User: What is the target, and where does the binder sit?

Reply: It is a PqqD family peptide modification chaperone from Micromonospora, possibly just one domain. The binder, a nanobody, sits on a strand and its neighbouring helices.

User: Here is the target: MTTLNDDTILIRGLDVTARRGEAAVEFTESAKDGILLETLMGRYVLDSDAVVPWLLVDGRRTVGQVLDGVAEQSGRPLEEVRQPTYELFRQLQEFGLLTEATPADIAVLTRP

And the starting nanobody: EVQLVESGGGLVQAGGSLRLSCVASGIDLRDGRNAWYRQPPGNERDWVATILRFMTPQADSVKGRFTVSRDNAKNTLYLQMNSLEPEDTATYYCWDNSANIWGQGTLVTVSS

This is the structural model for those sequences.
Amino acid sequence: MTTLNDDTILIRGLDVTARRGEAAVEFTESAKDGILLETLMGRYVLDSDAVVPWLLVDGRRTVGQVLDGVAEQSGRPLEEVRQPTYELFRQLQEFGLLTEATPADIAVLTRP
Amino acid sequence: EVQLVESGGGLVQAGGSLRLSCVASGIDLRDGRNAWYRQPPGNERDWVATILRFMTPQADSVKGRFTVSRDNAKNTLYLQMNSLEPEDTATYYCWDNSANIWGQGTLVTVSS
Repeated sequence: MTTLNDDTILIRGLDVTARRGEAAVEFTESAKDGILLETLMGRYVLDSDAVVPWLLVDGRRTVGQVLDGVAEQSGRPLEEVRQPTYELFRQLQEFGLLTEATPADIAVLTRP
Repeated sequence: EVQLVESGGGLVQAGGSLRLSCVASGIDLRDGRNAWYRQPPGNERDWVATILRFMTPQADSVKGRFTVSRDNAKNTLYLQMNSLEPEDTATYYCWDNSANIWGQGTLVTVSS
């Protein structure tokens, strides 16, 4: 069991594909301002509040750096975005849409 | 008293659409974990879709045809069912995670 914290680096799950805009709306109108994620296990519509946090997860930023980006882009204090963003990330982990990067994953993604 | 009450079921021809409602009382559905399940005649109850604060997971068997949503102001969960097939015939139940309660169900019959 892994504890999510500000030093955690998350990566997107191996089989996850993402669609936005017209491509997502062709599947469902509810994805209009969000993201449609697809895996071998199912489909997941992320709402608009989840877009920025999802896009900032790149296997290089820590959760703390993602939080800073969310606060900056939304214009909201860090303290207001922390709990909702953690809740989102735990939900994404529950469905395998995000996973914790291993030391091997980090070495590959952050090439010296 | 905590209650969930489904409505909107009925008889519909294949290819048709139907919208189910689930009105909650005694609990607040805002930002909660809620789901739709269905029980075909003579079979076990199957998961259909879940709604969470930031995303809506759905089963592969209904992908693209069913949309779950929630109106927080009306404290109501919805299931929009399109392109219905006879195999969708079932009693549909809504469920709330926090109280671990089910509604009484609403019957959907899809004729060929």

How do they meet?

Reply: All structures and binding effects here are predictions from computer-built interfaces, not measurements. Numbering is sequential along each chain, not an antibody scheme.

The binder's CDR2 runs along the target strand, with Phe54, Thr56 and Gln58 forming backbone hydrogen bonds to target Asp47, Val45 and Arg43. Binder Arg33, in CDR1, and Arg53 form salt bridges with target Glu94 and Glu87. This design is the first reference, and each mutant is built on and compared with the best so far.

User: What does Phe54→Leu do in the binder?

Reply: Predicted affinity is higher. Phenylalanine touches target Asp49, Pro84, Glu87 and Leu88. Leucine keeps the backbone bond and the Asp49 and Leu88 contacts, trading the others for packing against Asp47 and Ala50. The smaller hydrophobic side chain may fit better beside the strand. Binder Met55 also gains target Tyr44, while binder Leu52 loses target Phe95. This becomes the reference.

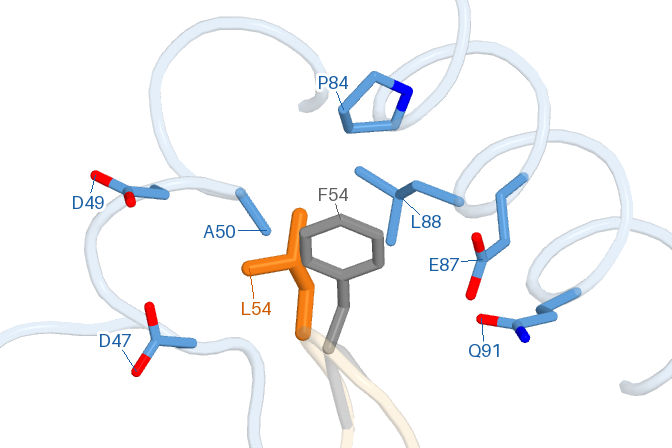
Phe54→Leu near target Asp47, Ala50 and Leu88, with the old side chain gray, the new one orange and target residues blue. Dashes in these pictures mark polar contacts in a single prediction; the text counts only contacts that most of the models share.

User: And Asp31→Gly + Leu54→Arg?

Reply: Predicted affinity is much lower, with no reliable bound model to show new contacts. Asp31, in CDR1, only grazes target Glu87, so I suspect the long, charged arginine replacing a leucine that packs against target Ala50 and Leu88.

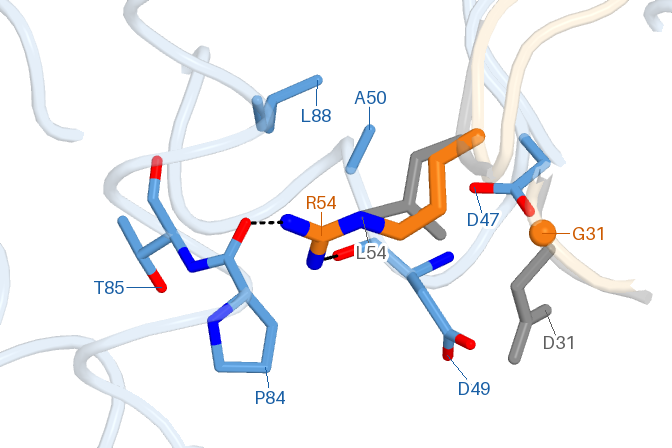
Asp31→Gly + Leu54→Arg, with target Asp47, Asp49 and Leu88.

User: What about Thr56→Trp + Gln58→Lys?

Reply: This pair has far lower predicted affinity and no dependable placement. Both original residues bond to the target strand through their backbones. Tryptophan might crowd that pairing, or lysine might be repelled by target Arg43.

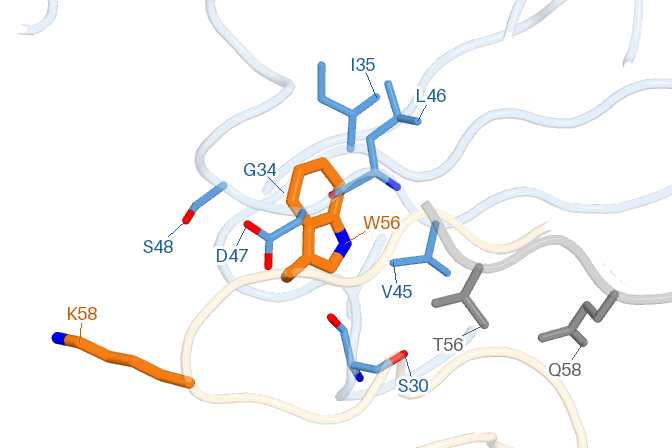
Thr56→Trp + Gln58→Lys overlaid on the reference pose, with target Ser30, Val45 and Asp47.

User: How does Leu54→Asp + Pro57→Val fare?

Reply: Predicted affinity falls sharply, and the binding mode is uncertain. Aspartate would bring negative charge beside target Asp47 and Asp49, a plausible penalty. Replacing Pro57, which rests against target Tyr44 and Phe95, could also contribute.

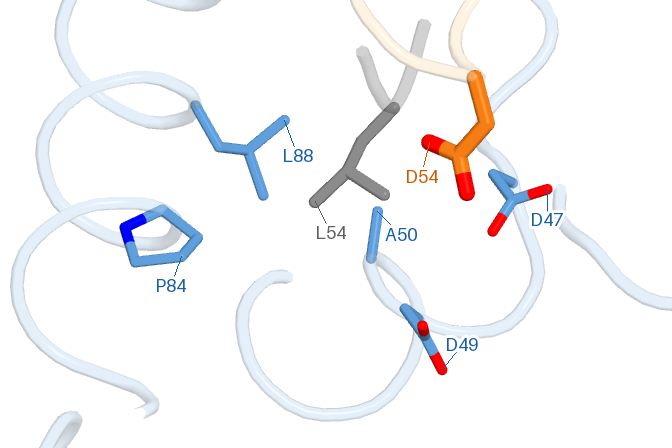
Leu54→Asp overlaid on the reference pose, with target Asp47, Asp49 and Leu88.

User: Met55→Gly + Gln58→Asp?

Reply: Much lower predicted affinity, without a credible complex. Met55 nestles among target Tyr44, Leu46, Gln91, Leu92 and Phe95, and glycine would leave that largely hydrophobic pocket empty. Aspartate might seem suited to target Arg43, but it does not rescue this pair.

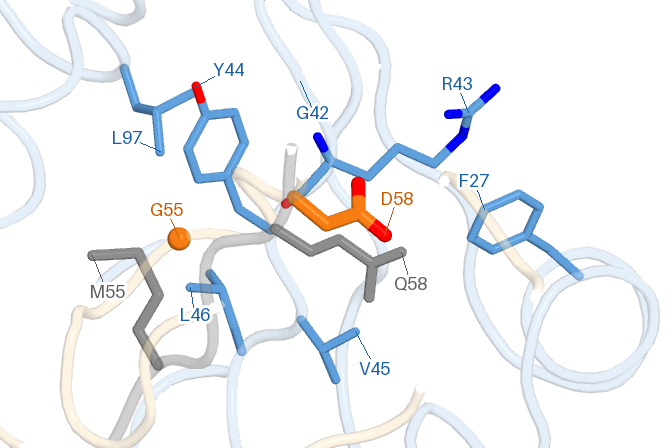
Met55→Gly + Gln58→Asp overlaid on the reference pose, with target Arg43, Tyr44 and Leu46.

User: What happens with Arg53→Ile + Gln58→Asp?

Reply: The predicted affinity is far lower, and no convincing arrangement emerges. Isoleucine cannot make Arg53's salt bridge to target Glu87. However, Gln58→Asp is shared with the previous mutant and could be harming both.

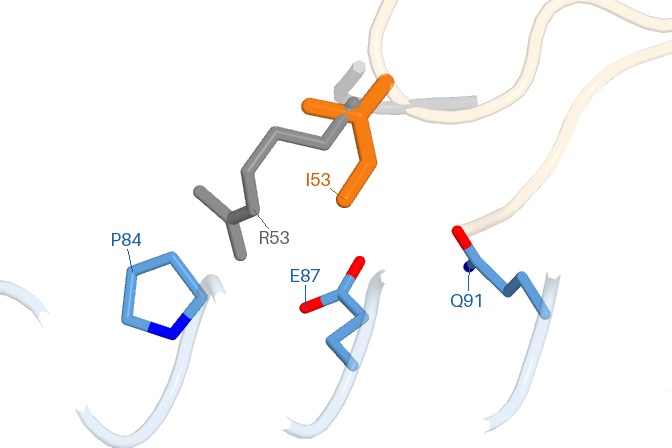
Arg53→Ile overlaid on the reference pose, with target Pro84, Glu87 and Gln91.

User: And Arg33→His + Thr56→Tyr?

Reply: Predicted affinity drops steeply, with no trustworthy fit. Histidine, shorter and mostly neutral, is a poor substitute in the salt bridge to target Glu94. Tyrosine also adds bulk where the binder's backbone meets target Val45. Either could explain the drop.

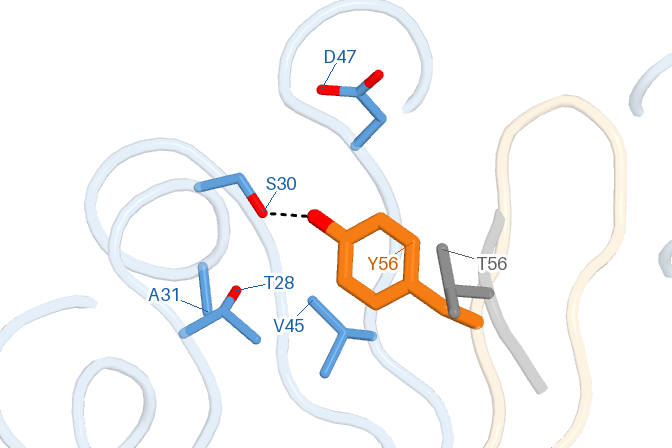
Thr56→Tyr, with target Thr28, Ser30 and Val45.

User: What does Leu52→Arg + Leu54→Ile give?

Reply: It gives much lower predicted affinity and an unresolved binding mode. Arginine introduces charge where Leu52 leans on target Gln91. Isoleucine stays hydrophobic but branches closer to the backbone than leucine, which might disturb the bond to target Asp47.

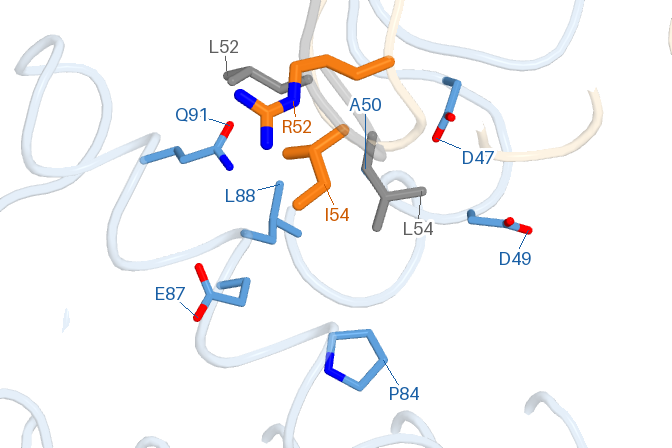
Leu52→Arg + Leu54→Ile, with target Asp47, Leu88 and Gln91.

User: How about Met55→Ile + Pro57→His?

Reply: Predicted affinity is higher. Isoleucine keeps methionine's pocket contacts and adds target Leu88, suggesting a snugger fit. Histidine lies against target Tyr44 and Phe95, as proline does. Binder Leu52 regains target Phe95, although binder Gln58 loses its packing and backbone bond with target Arg43. Neither mutation can be credited alone, and both enter the reference.

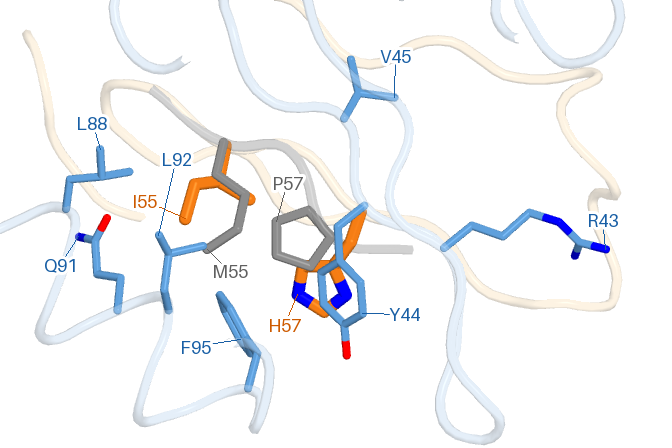
Met55→Ile + Pro57→His, with target Tyr44, Leu88 and Phe95.

User: Arg33→Gln + Ile55→Leu?

Reply: Here predicted affinity is far lower, and the nanobody cannot be placed with certainty. Neutral glutamine forfeits the salt bridge to target Glu94. Leucine's shape might also suit the pocket less well than isoleucine or flexible methionine.

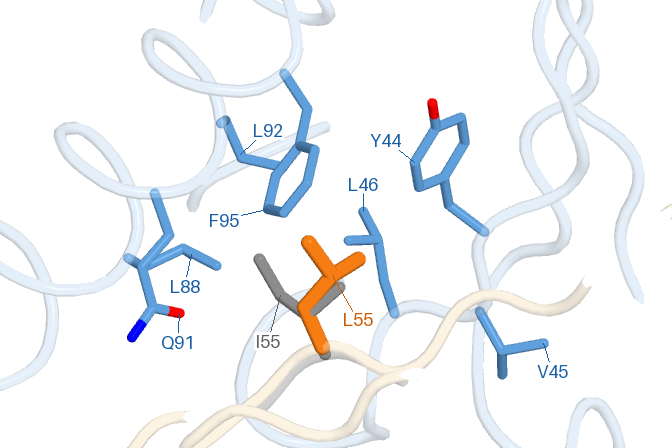
Ile55→Leu, with target Leu46, Leu88 and Phe95.

User: What comes of Arg53→Ser + Ile55→Val?

Reply: A large fall in predicted affinity, with no reliable complex. Serine removes the charge facing target Glu87, and valine, a carbon smaller than isoleucine, may underfill the pocket.

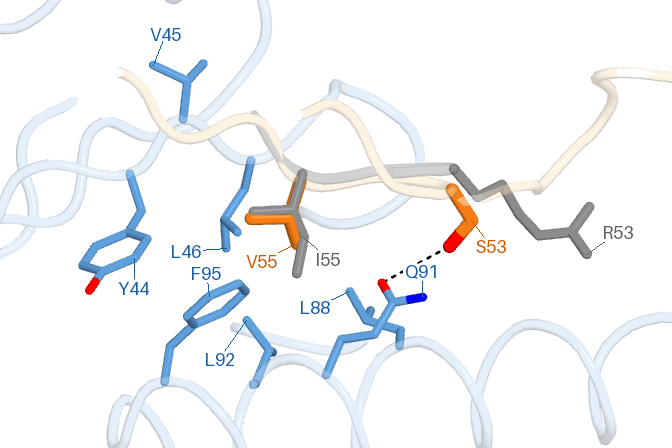
Arg53→Ser + Ile55→Val, with target Leu46, Leu88 and Gln91.

User: And Leu54→Pro + Ile55→Tyr?

Reply: Predicted affinity is much lower, and the bound geometry is unclear. Proline lacks an amide hydrogen and constrains the backbone, which could disrupt pairing with target Asp47. Tyrosine may be too large for isoleucine's space near target Leu46 and Leu92.

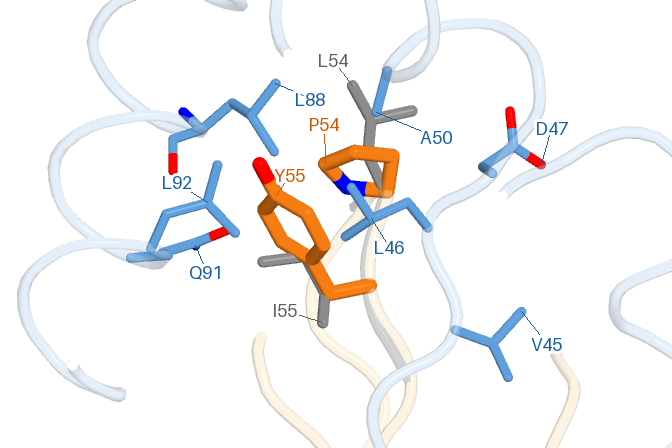
Leu54→Pro + Ile55→Tyr overlaid on the reference pose, with target Leu46, Asp47 and Leu92.

User: What about Thr56→Ser + Gln58→Tyr?

Reply: This mutant has higher predicted affinity. Serine keeps the backbone bond to target Val45. Tyrosine packs against target Phe27, as glutamine does in the reference, and position 58 recovers its backbone bond to target Arg43. Binder Arg53 also gains a hydrogen bond to the backbone of target Pro84. Aromatic packing and fuller strand pairing may explain the gain, though the mutations' shares are unknown. Both join the reference.

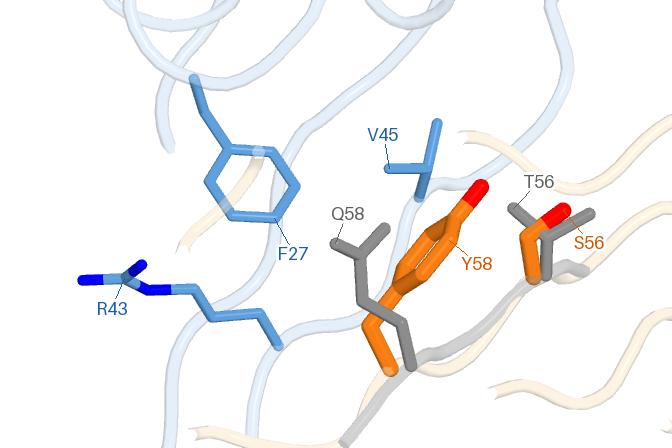
Thr56→Ser + Gln58→Tyr, with target Phe27, Arg43 and Val45.

User: How does Ile55→Val + Ser56→Ile do?

Reply: Its predicted affinity is far lower, with no convincing bound structure. Valine may again leave pocket space unfilled, while isoleucine is larger and less polar than the serine or threonine accommodated opposite target Val45.

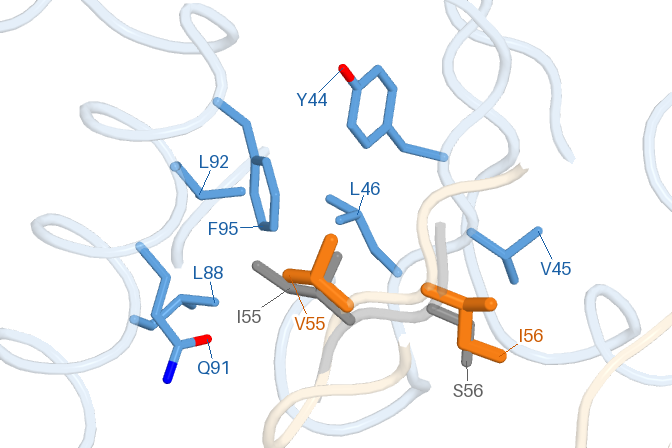
Ile55→Val + Ser56→Ile, with target Val45, Leu46 and Leu92.

User: And Leu54→Ser?

Reply: Predicted affinity is much lower, and the placement becomes unreliable. This single mutation isolates position 54. Serine could in principle keep the backbone bond, so the likely cost is losing leucine's hydrophobic packing against target Ala50 and Leu88.

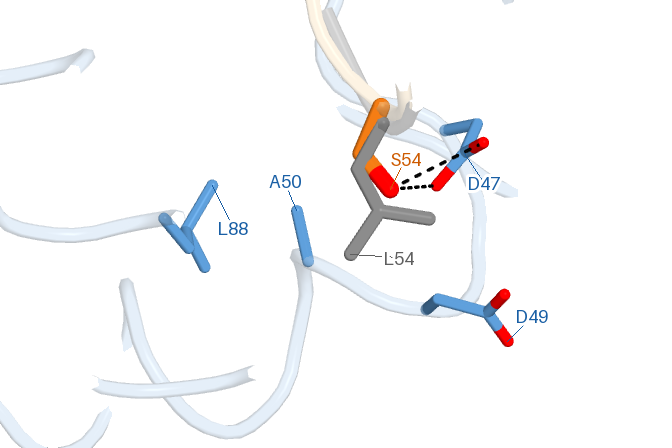
Leu54→Ser, with target Asp47, Asp49, Ala50 and Leu88.

User: What does Arg53→Met + Leu54→Pro do?

Reply: It greatly lowers predicted affinity, leaving no dependable model. Methionine cannot reproduce arginine's salt bridge to target Glu87 or its side-chain hydrogen bonding. Proline again threatens the pairing with target Asp47.

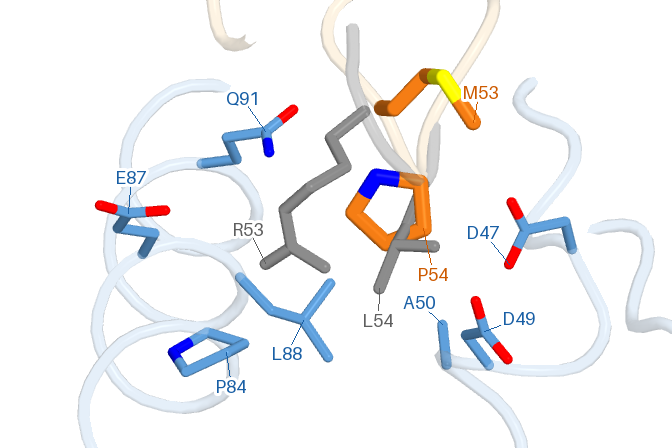
Arg53→Met + Leu54→Pro, with target Asp47, Pro84 and Glu87.

User: Which design comes out best?

Reply: The one carrying Phe54→Leu + Met55→Ile + Thr56→Ser + Pro57→His + Gln58→Tyr: EVQLVESGGGLVQAGGSLRLSCVASGIDLRDGRNAWYRQPPGNERDWVATILRLISHYADSVKGRFTVSRDNAKNTLYLQMNSLEPEDTATYYCWDNSANIWGQGTLVTVSS

Its predicted affinity is far higher than the starting design's, and its interface is modelled with confidence. That model also shows hydrogen bonds from binder His57 to target Tyr44 and from framework Thr67 to target Thr28.

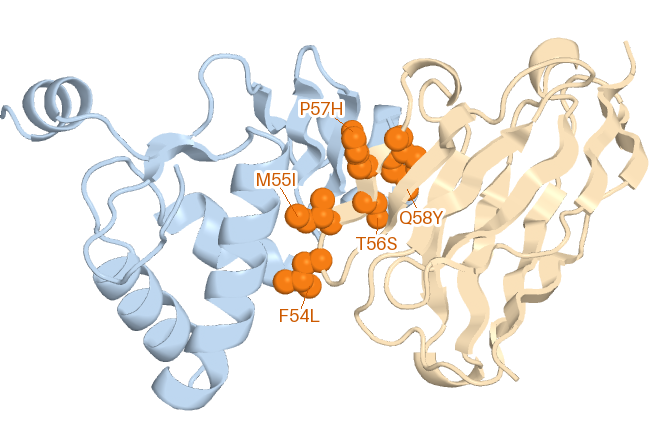
The final complex, with the target pale blue, the binder pale orange and side chains that differ from the start as orange spheres.

User: So what does this target want from a binder?

Reply: The predictions favor a CDR2 that pairs with the target strand through backbone bonds at binder positions 54, 56 and 58. Position 54 prefers a hydrophobic side chain, leucine over phenylalanine. The best design has isoleucine filling the pocket at 55, a small serine at 56, and histidine at 57 and tyrosine at 58 against target Tyr44 and Phe27. It retains Leu52 against target Gln91 and Phe95, and Arg33 and Arg53 opposite target Glu94 and Glu87.

The predictions argue most directly against serine at 54. They also discourage charge or proline there, markedly smaller or larger residues at 55, bulk at 56, charge at 52 or 58, and losing either arginine. Even isoleucine at 54 and leucine at 55 warrant caution. Those warnings come from paired mutations, so each is tentative.